The binder covers two exposed strand edges, a neighbouring helix and nearby loops on a DUF4279 domain-containing protein from Streptomyces sioyaensis. The surface offers backbone groups for strand pairing, hydrophobic side chains for packing and a few charges.

Target sequence: MCERFKPSKESGVVMSAEPNTSHPWVLTDVSLIIKKVDLDPEAVSQRLGITATGVYRPEQGPQGRNRGREGIWRLQCDERTTRDFSEQLNTVLSATEEKQVEIRELIMEGHEIHLSVYGFAGTGSVLPFSARDLDRISRLNLPLELSPNTNAR

Starting binder, an 81-residue minibinder: GSRWKLTIVRDEKTGEIHVTLEKDGKTYRLTIPPVPEDLKNGFAIALAKYISASPLRRHLLSKEENAIFTVREKTEEEARQ

Modelled complex:
């Protein structure tokens, strides 16, 4: 039996111990990641109409025993475009939202697709999501992966 | 220093939200009940409610931890700027 969340109208949503007055993560990047064994990155770019910012190609050994290697297609927005996390996220979300049909086709063909956030997180730093952007992510029905690096640089 | 990984995904069949934290060789899991699709900001509200009431709270919302995850809507004043 599935418990149902009963609605209560709430204009301000904060999920932290304090209001957001902390330093943000730094050197963040947001990516759409597409993976598949024997991924064809040109076919993915053509399907989506998007030039990848990064590609890891599957390798095939001379005897063919390495044919099953996972390839990766990546659309990344990082500090080279903007240092602002919200702008990075909006850039990747907007591109992803425009291609939802094609993304579902790729998933049905066996691609693993997710959104990824990376960045350097000092003690007490925050990664601020707006409630609106979380709704956008939820409607995409893609996993959201957060991978902070806690080392000081 | 090490990285940890938080994965949040909505199950298309059930509508449940699965939260998985992999940290220090341990895996923590939280399942959040389906959220009505017509609830404005419902995903964020459900994340806030259920993470705060779970063992994940100390890993994700404590000031003493790195990588605090936060969600908020802009105030009316912030929206005007």
């Amino acid at each position: 039996m599935c418990e149902r969340f009963k609605p209560s109208k709430e204009s301000g949503v904060v999920m932290s111990a304090e209001p957001n007055t902390s330093h943000p993560w730094v050197l963040t990047d947001v990516s759409l990641i597409i993976k598949k064994v024997d991924l064809d990155p040109e076919a993915v770019s053509q399907r989506l109409g998007i030039t990848a910012t990064g590609v890891y190609r599957p390798e095939q050994g001379p005897q063919g025993r390495n044919r099953g290697r996972e390839g990766i297609w990546r659309l990344q927005c990082d500090e080279r475009t903007t240092r602002d996390f919200s702008e990075q996220l909006n850039t990747v979300l907007s591109a992803t939202e425009e291609k939802q049909v094609e993304i579902r086709e790729l998933i049905m063909e066996g691609h693993e697709i997710h959104l990824s956030v990376y960045g350097f997180a000092g003690t007490g730093s925050v990664l601020p999501f707006s409630a609106r952007d979380l709704d956008r992510i939820s409607r995409l029905n893609l996993p959201l992966e957060l991978s902070p690096n806690t080392n000081a640089r | 220093g090490s990285r940890w990984k938080l994965t949040i995904v909505r199950d298309e069949k059930t509508g449940e939200i699965h939260v998985t934290l992999e940290k220090d060789g341990k895996t923590y899991r939280l399942t959040i009940p389906p959220v009505p699709e017509d609830l404005k900001n419902g995903f964020a509200i459900a994340l806030a409610k259920y993470i705060s009431a779970s063992p994940l709270r100390r890993h994700l919302l404590s000031k003493e931890e790195n990588a605090i995850f936060t969600v908020r809507e802009k105030t009316e004043e912030e929206a005007r700027q």

All structures and binding effects here are computed, and only experiments could confirm them.

At the start, the binder's first strand pairs with target L144 and L146, and its fifth strand runs along target S125 to F129. Its first helix rests against target M15, A131 and L134.

The first design changes G to A at position 42 and V to T at position 71, and is predicted to diminish binding sharply. No reliable complex emerges. Binder G42, in the helix, only grazes target D135, while V71, in the fifth strand, sits against target M15, A131 and L134. Threonine keeps valine's shape but brings a hydroxyl into this oily patch, and alanine may crowd the helix contact. Either could be responsible.

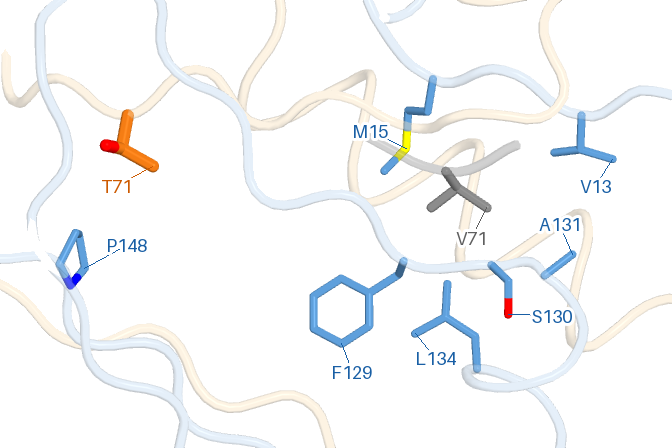
V to T at position 71, overlaid on the earlier pose near target M15, A131 and L134, with the old side chain gray, the new one orange and target residues blue. The close-ups each come from a single predicted structure, whose polar contacts are dashed; some don't hold up in repeat predictions, and the text doesn't count them.

Changing L to N at position 6 and A to M at position 67 is also predicted to diminish binding greatly, leaving the binder's placement uncertain. Binder L6 pairs its backbone with target L146 and packs against it, a hydrophobic contact that asparagine would replace poorly. Binder A67 lies against target W25 and P148, where methionine may be too long. The two effects cannot be separated.

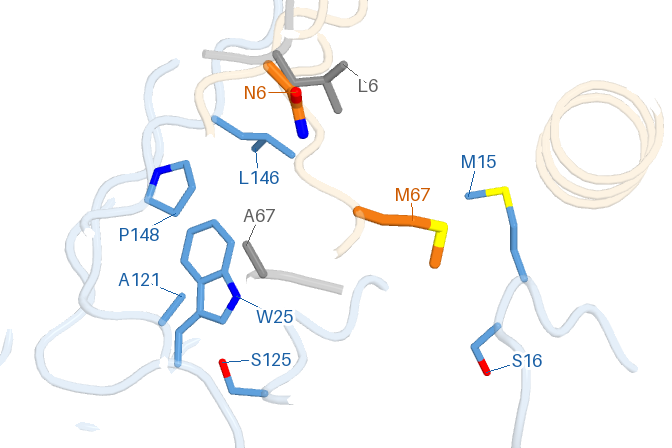
L to N at position 6 and A to M at position 67, overlaid on the earlier pose near target W25, L146 and P148.

With L to Y at position 47, predicted binding falls steeply. The leucine extends from the binder's helix to target M15 and L134, whereas the tyrosine design finds no dependable pose. A rigid ring with a polar tip probably fits badly between these hydrophobic residues.

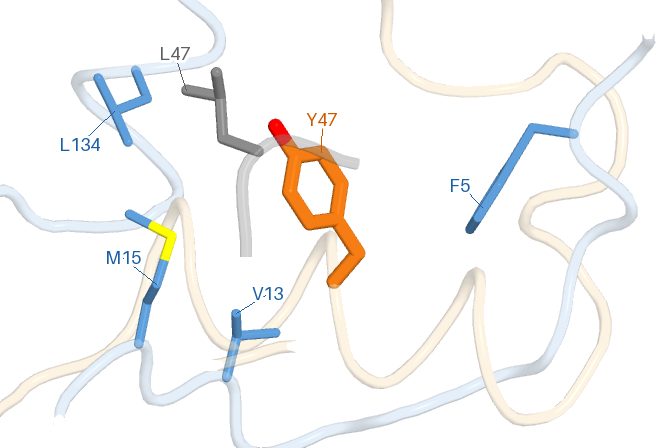
L to Y at position 47, overlaid on the earlier pose near target M15 and L134.

T to Y at position 7 is predicted to boost binding. The threonine, in the binder's first strand, scarcely reaches target P143, L144 and E145. Tyrosine lies against E145 and hydrogen-bonds to it, so its extra reach seems to put an idle position to use. Nearby, binder E12 gains a hydrogen bond to target N141 as binder R10 loses its bonds there. This becomes the best design so far, and Y7 carries forward.

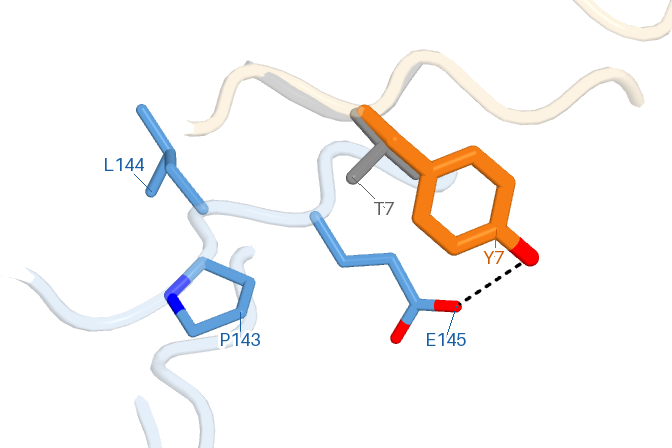
T to Y at position 7, beside target P143, L144 and E145.

Together, S to A at position 2 and L to M at position 61 are predicted to diminish binding. Binder position 2 trades a backbone hydrogen bond to target T150 for packing against target S147. In the fourth strand, methionine meets target M15 just as leucine does. The lost bond or methionine's flexibility might cost more than the contacts gained elsewhere, but neither is tested alone.

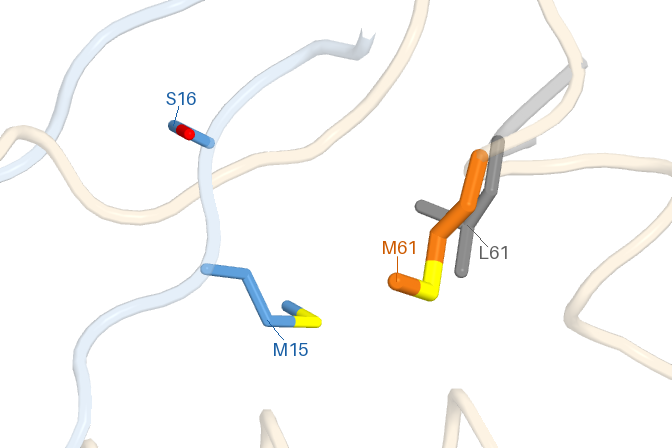
L to M at position 61, beside target M15 and S16.

A large drop in predicted binding follows G to F at position 42. Glycine makes only a glancing contact with target D135, and with phenylalanine the complex cannot be placed reliably. Sparse contact need not mean spare room: a side chain here may obstruct the approach of the two helices.

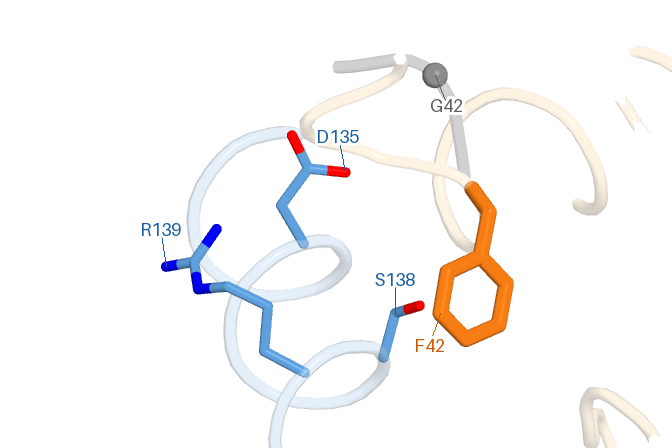
G to F at position 42, overlaid on the earlier pose near target D135, S138 and R139.

Substituting R to W at position 72 is predicted to diminish binding severely. Binder R72 makes backbone hydrogen bonds with target V13, F129 and A131, and the tryptophan design has no trustworthy pose. Tryptophan has the same backbone groups, so its bulky rings may be preventing the strands from lining up.

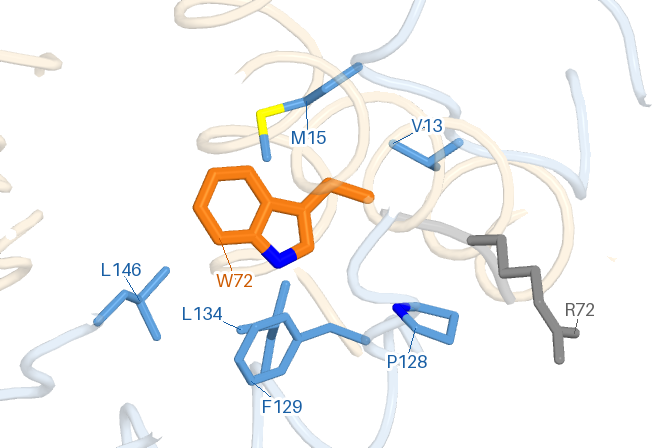
R to W at position 72, overlaid on the earlier pose near target V13, M15 and F129.

L to E at position 61 brings a large predicted loss of binding. Leucine packs against target M15, but glutamate holds no lasting contact. Binder I51 also leaves M15, and binder E12 loses its salt bridge to target R104. A charge appears ill suited to the hydrophobic cluster around M15.

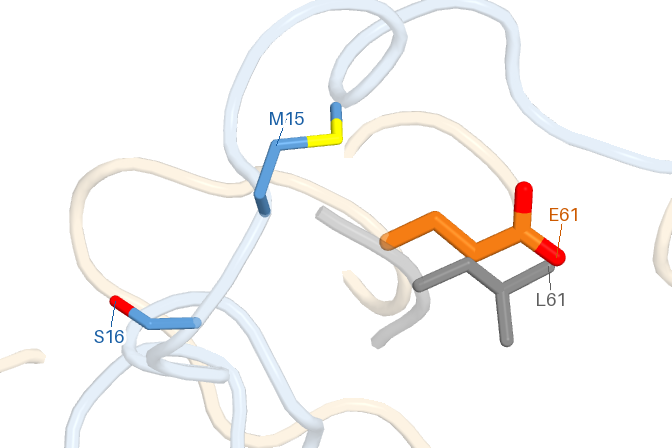
L to E at position 61, beside target M15 and S16.

The design with N to Q at position 41 and A to L at position 44 is predicted to diminish binding greatly. Binder N41, just before the helix, touches target A131 and makes a backbone hydrogen bond to target D135. Binder A44 fits against target A131 and L134. Both replacements are larger and no reliable pose remains, which suggests crowding without showing which is to blame.

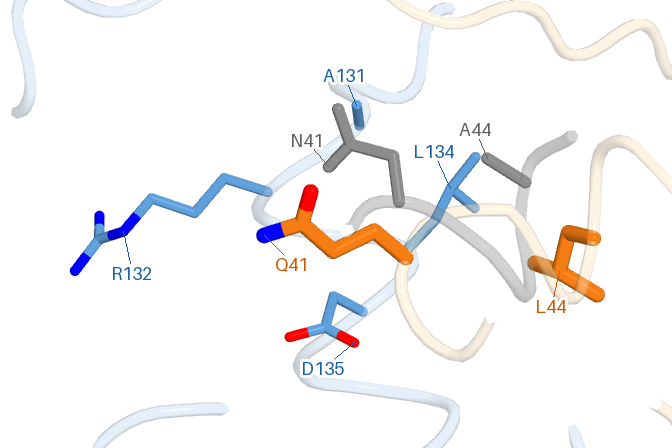
N to Q at position 41 and A to L at position 44, near target A131, L134 and D135.

For G to M at position 42, the prediction is much weaker binding. In place of glycine beside target D135, flexible methionine fares like phenylalanine and yields no convincing complex. Every design with a side chain here loses its pose, suggesting a need for glycine's small size or backbone freedom.

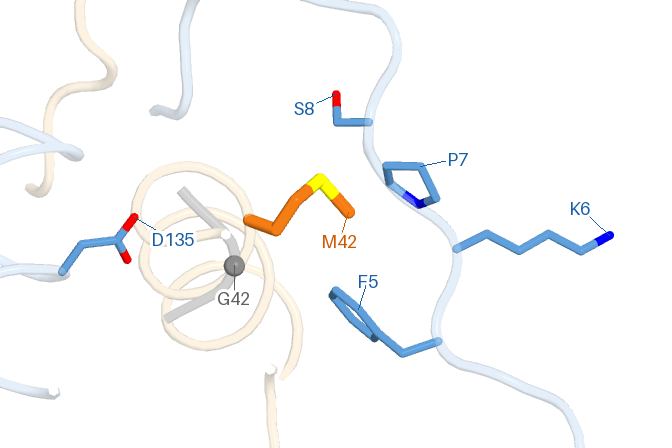
G to M at position 42, overlaid on the earlier pose near target F5, P7 and D135.

L to I at position 6 is predicted to diminish binding. Both residues pair with the backbone of target L146 and pack against it, and a few contacts appear elsewhere, so the contacts do not explain the decline. Leucine's shape may simply fit better.

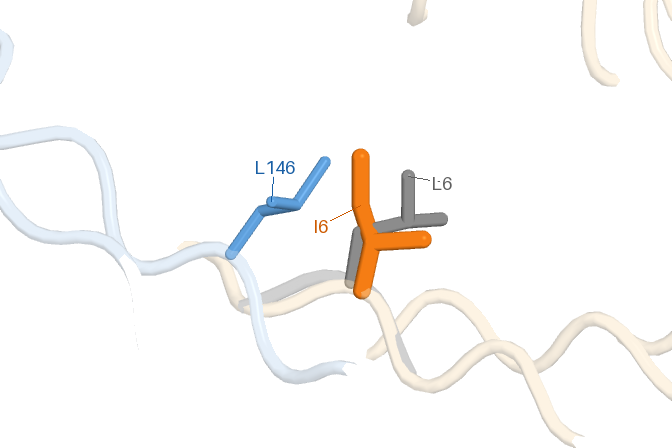
L to I at position 6, beside target L146.

Combining S to T at position 52 with V to I at position 71 is predicted to boost binding. Binder position 52, in the helix, only brushes target M15 either way. Isoleucine at 71 keeps valine's packing on target M15 and L134, adds target A131, and moves its backbone pairing from target V14 to M15. Fuller hydrophobic packing is a plausible cause, though the pair shares the credit. Both substitutions join Y7 in the best design so far.

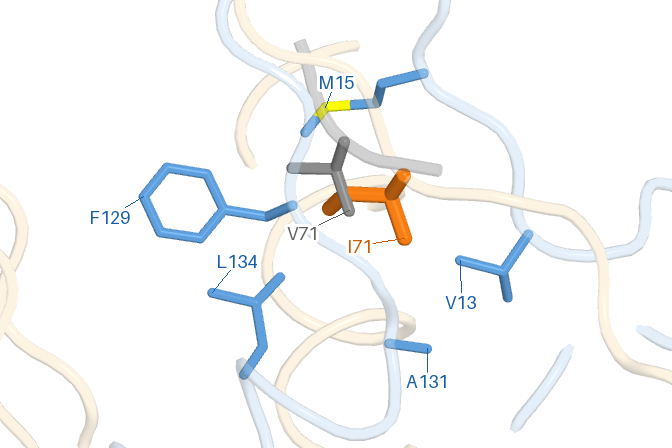
V to I at position 71, among target M15, A131 and L134.

Predicted binding declines with I to Y at position 45 and N to T at position 66. Binder position 45, in the helix, switches from target V13 to target F5. In the binder's loop, N66 hydrogen-bonds to target T123 and touches target T150, whereas threonine merely rests on T123. Binder T70 also loses its backbone pairing with target L127. Weaker strand pairing may matter, but it cannot be traced to one substitution.

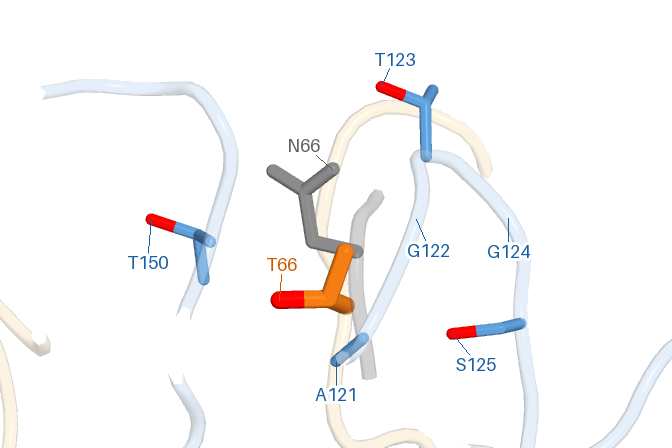
N to T at position 66, near target T123 and T150.

N to D at position 66 is predicted to boost binding greatly. Aspartate gives up asparagine's contacts with target T123 and T150 and forms no steady ones of its own. Instead the pose shifts: binder A67, F69 and I71 now pair with target A131, F129 and L127, so the fifth strand runs the opposite way along that edge. Binder V9 gains target L142, while binder A48 and I51 leave target M15. The benefit presumably comes from this rearrangement, although the contacts do not show why aspartate prompts it. D66 is kept in the new best design so far.

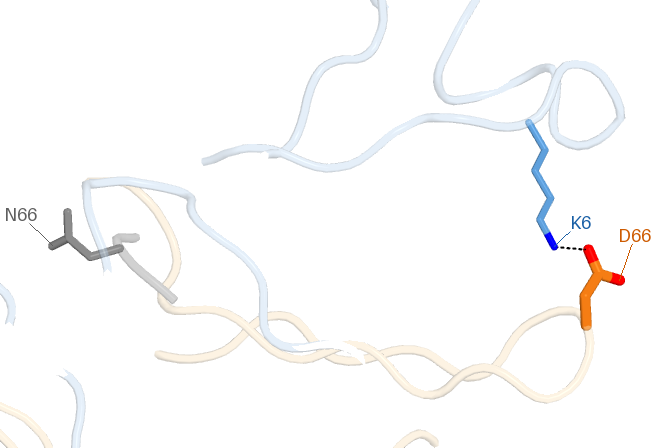
N to D at position 66, with the old binder overlaid on the new pose and target K6 drawn.

Changing T to Y at position 70 is predicted to diminish binding sharply. Threonine sits against target P128, but tyrosine lies on target S16 and V126 in a pose that has shifted again. The pairing of binder A67 with target A131 disappears, as does binder V9's contact with target L142. The ring may be incompatible with the new strand alignment.

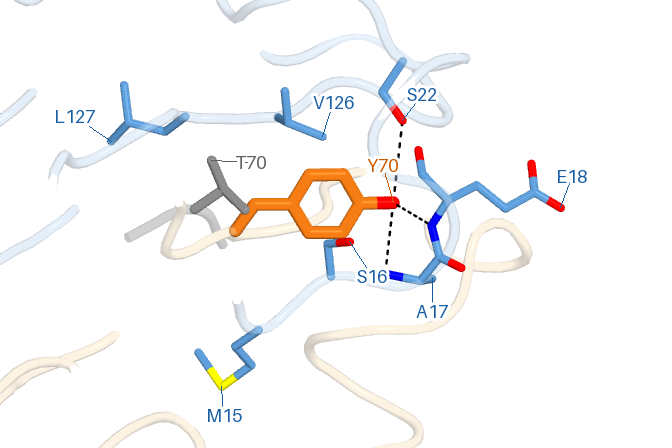
T to Y at position 70, with the old binder overlaid on the new pose near target S16 and V126.

Reverting I to V at position 71 causes a large fall in predicted binding. Isoleucine pairs with the backbone of target L127, whereas valine pairs with target M15 and packs on M15 and L134, much like the earlier arrangement. The pose moves, and binder W4, K5 and V9 lose contacts with target W25, S147 and L142. With D66 present, isoleucine seems necessary to hold the more favorable alignment.

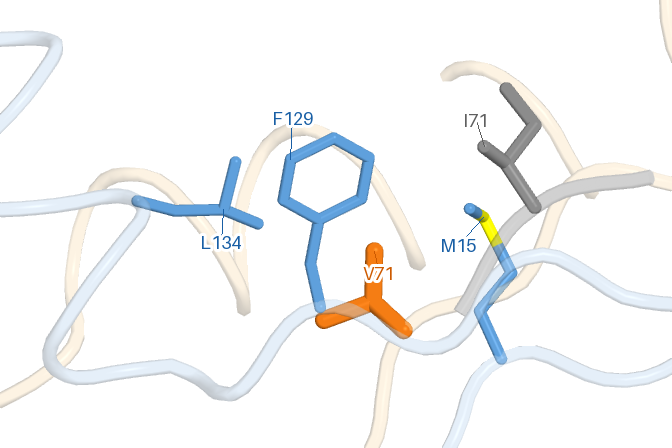
I to V at position 71, with the old binder overlaid on the new pose near target M15, F129 and L134.

The best design overall carries Y7, T52, D66 and I71. It has a confidently modelled interface and is predicted to bind far better than the starting binder.

Final sequence: GSRWKLYIVRDEKTGEIHVTLEKDGKTYRLTIPPVPEDLKNGFAIALAKYITASPLRRHLLSKEEDAIFTIREKTEEEARQ

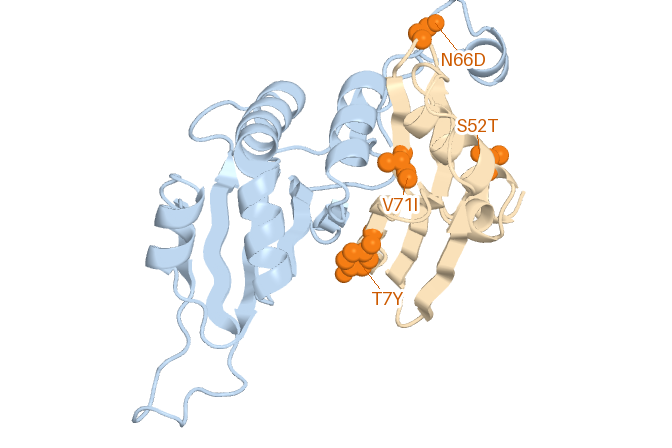
The whole final complex, with the target pale blue, the binder pale orange and the substituted side chains as orange spheres.

The predictions favor a binder that pairs with both target strand edges. On one, binder L6 and I8 bond to and pack against target L146 and L144, with leucine preferred at 6 and a long, hydrogen-bonding tyrosine at 7 reaching target E145. On the other, binder A67, F69 and I71 pair with target A131, F129 and L127, an alignment favored by aspartate at 66, compact threonine at 70 and isoleucine at 71. The binder's helix adds aromatic F43 against target L134 and S138, and small A44 against target A131.

The predictions disfavor large side chains in place of binder G42, tyrosine at 47 or 70, tryptophan at 72 and glutamate at 61. Of these, only position 70 is tested after the pose shifts, so the other limits are less certain in the final arrangement.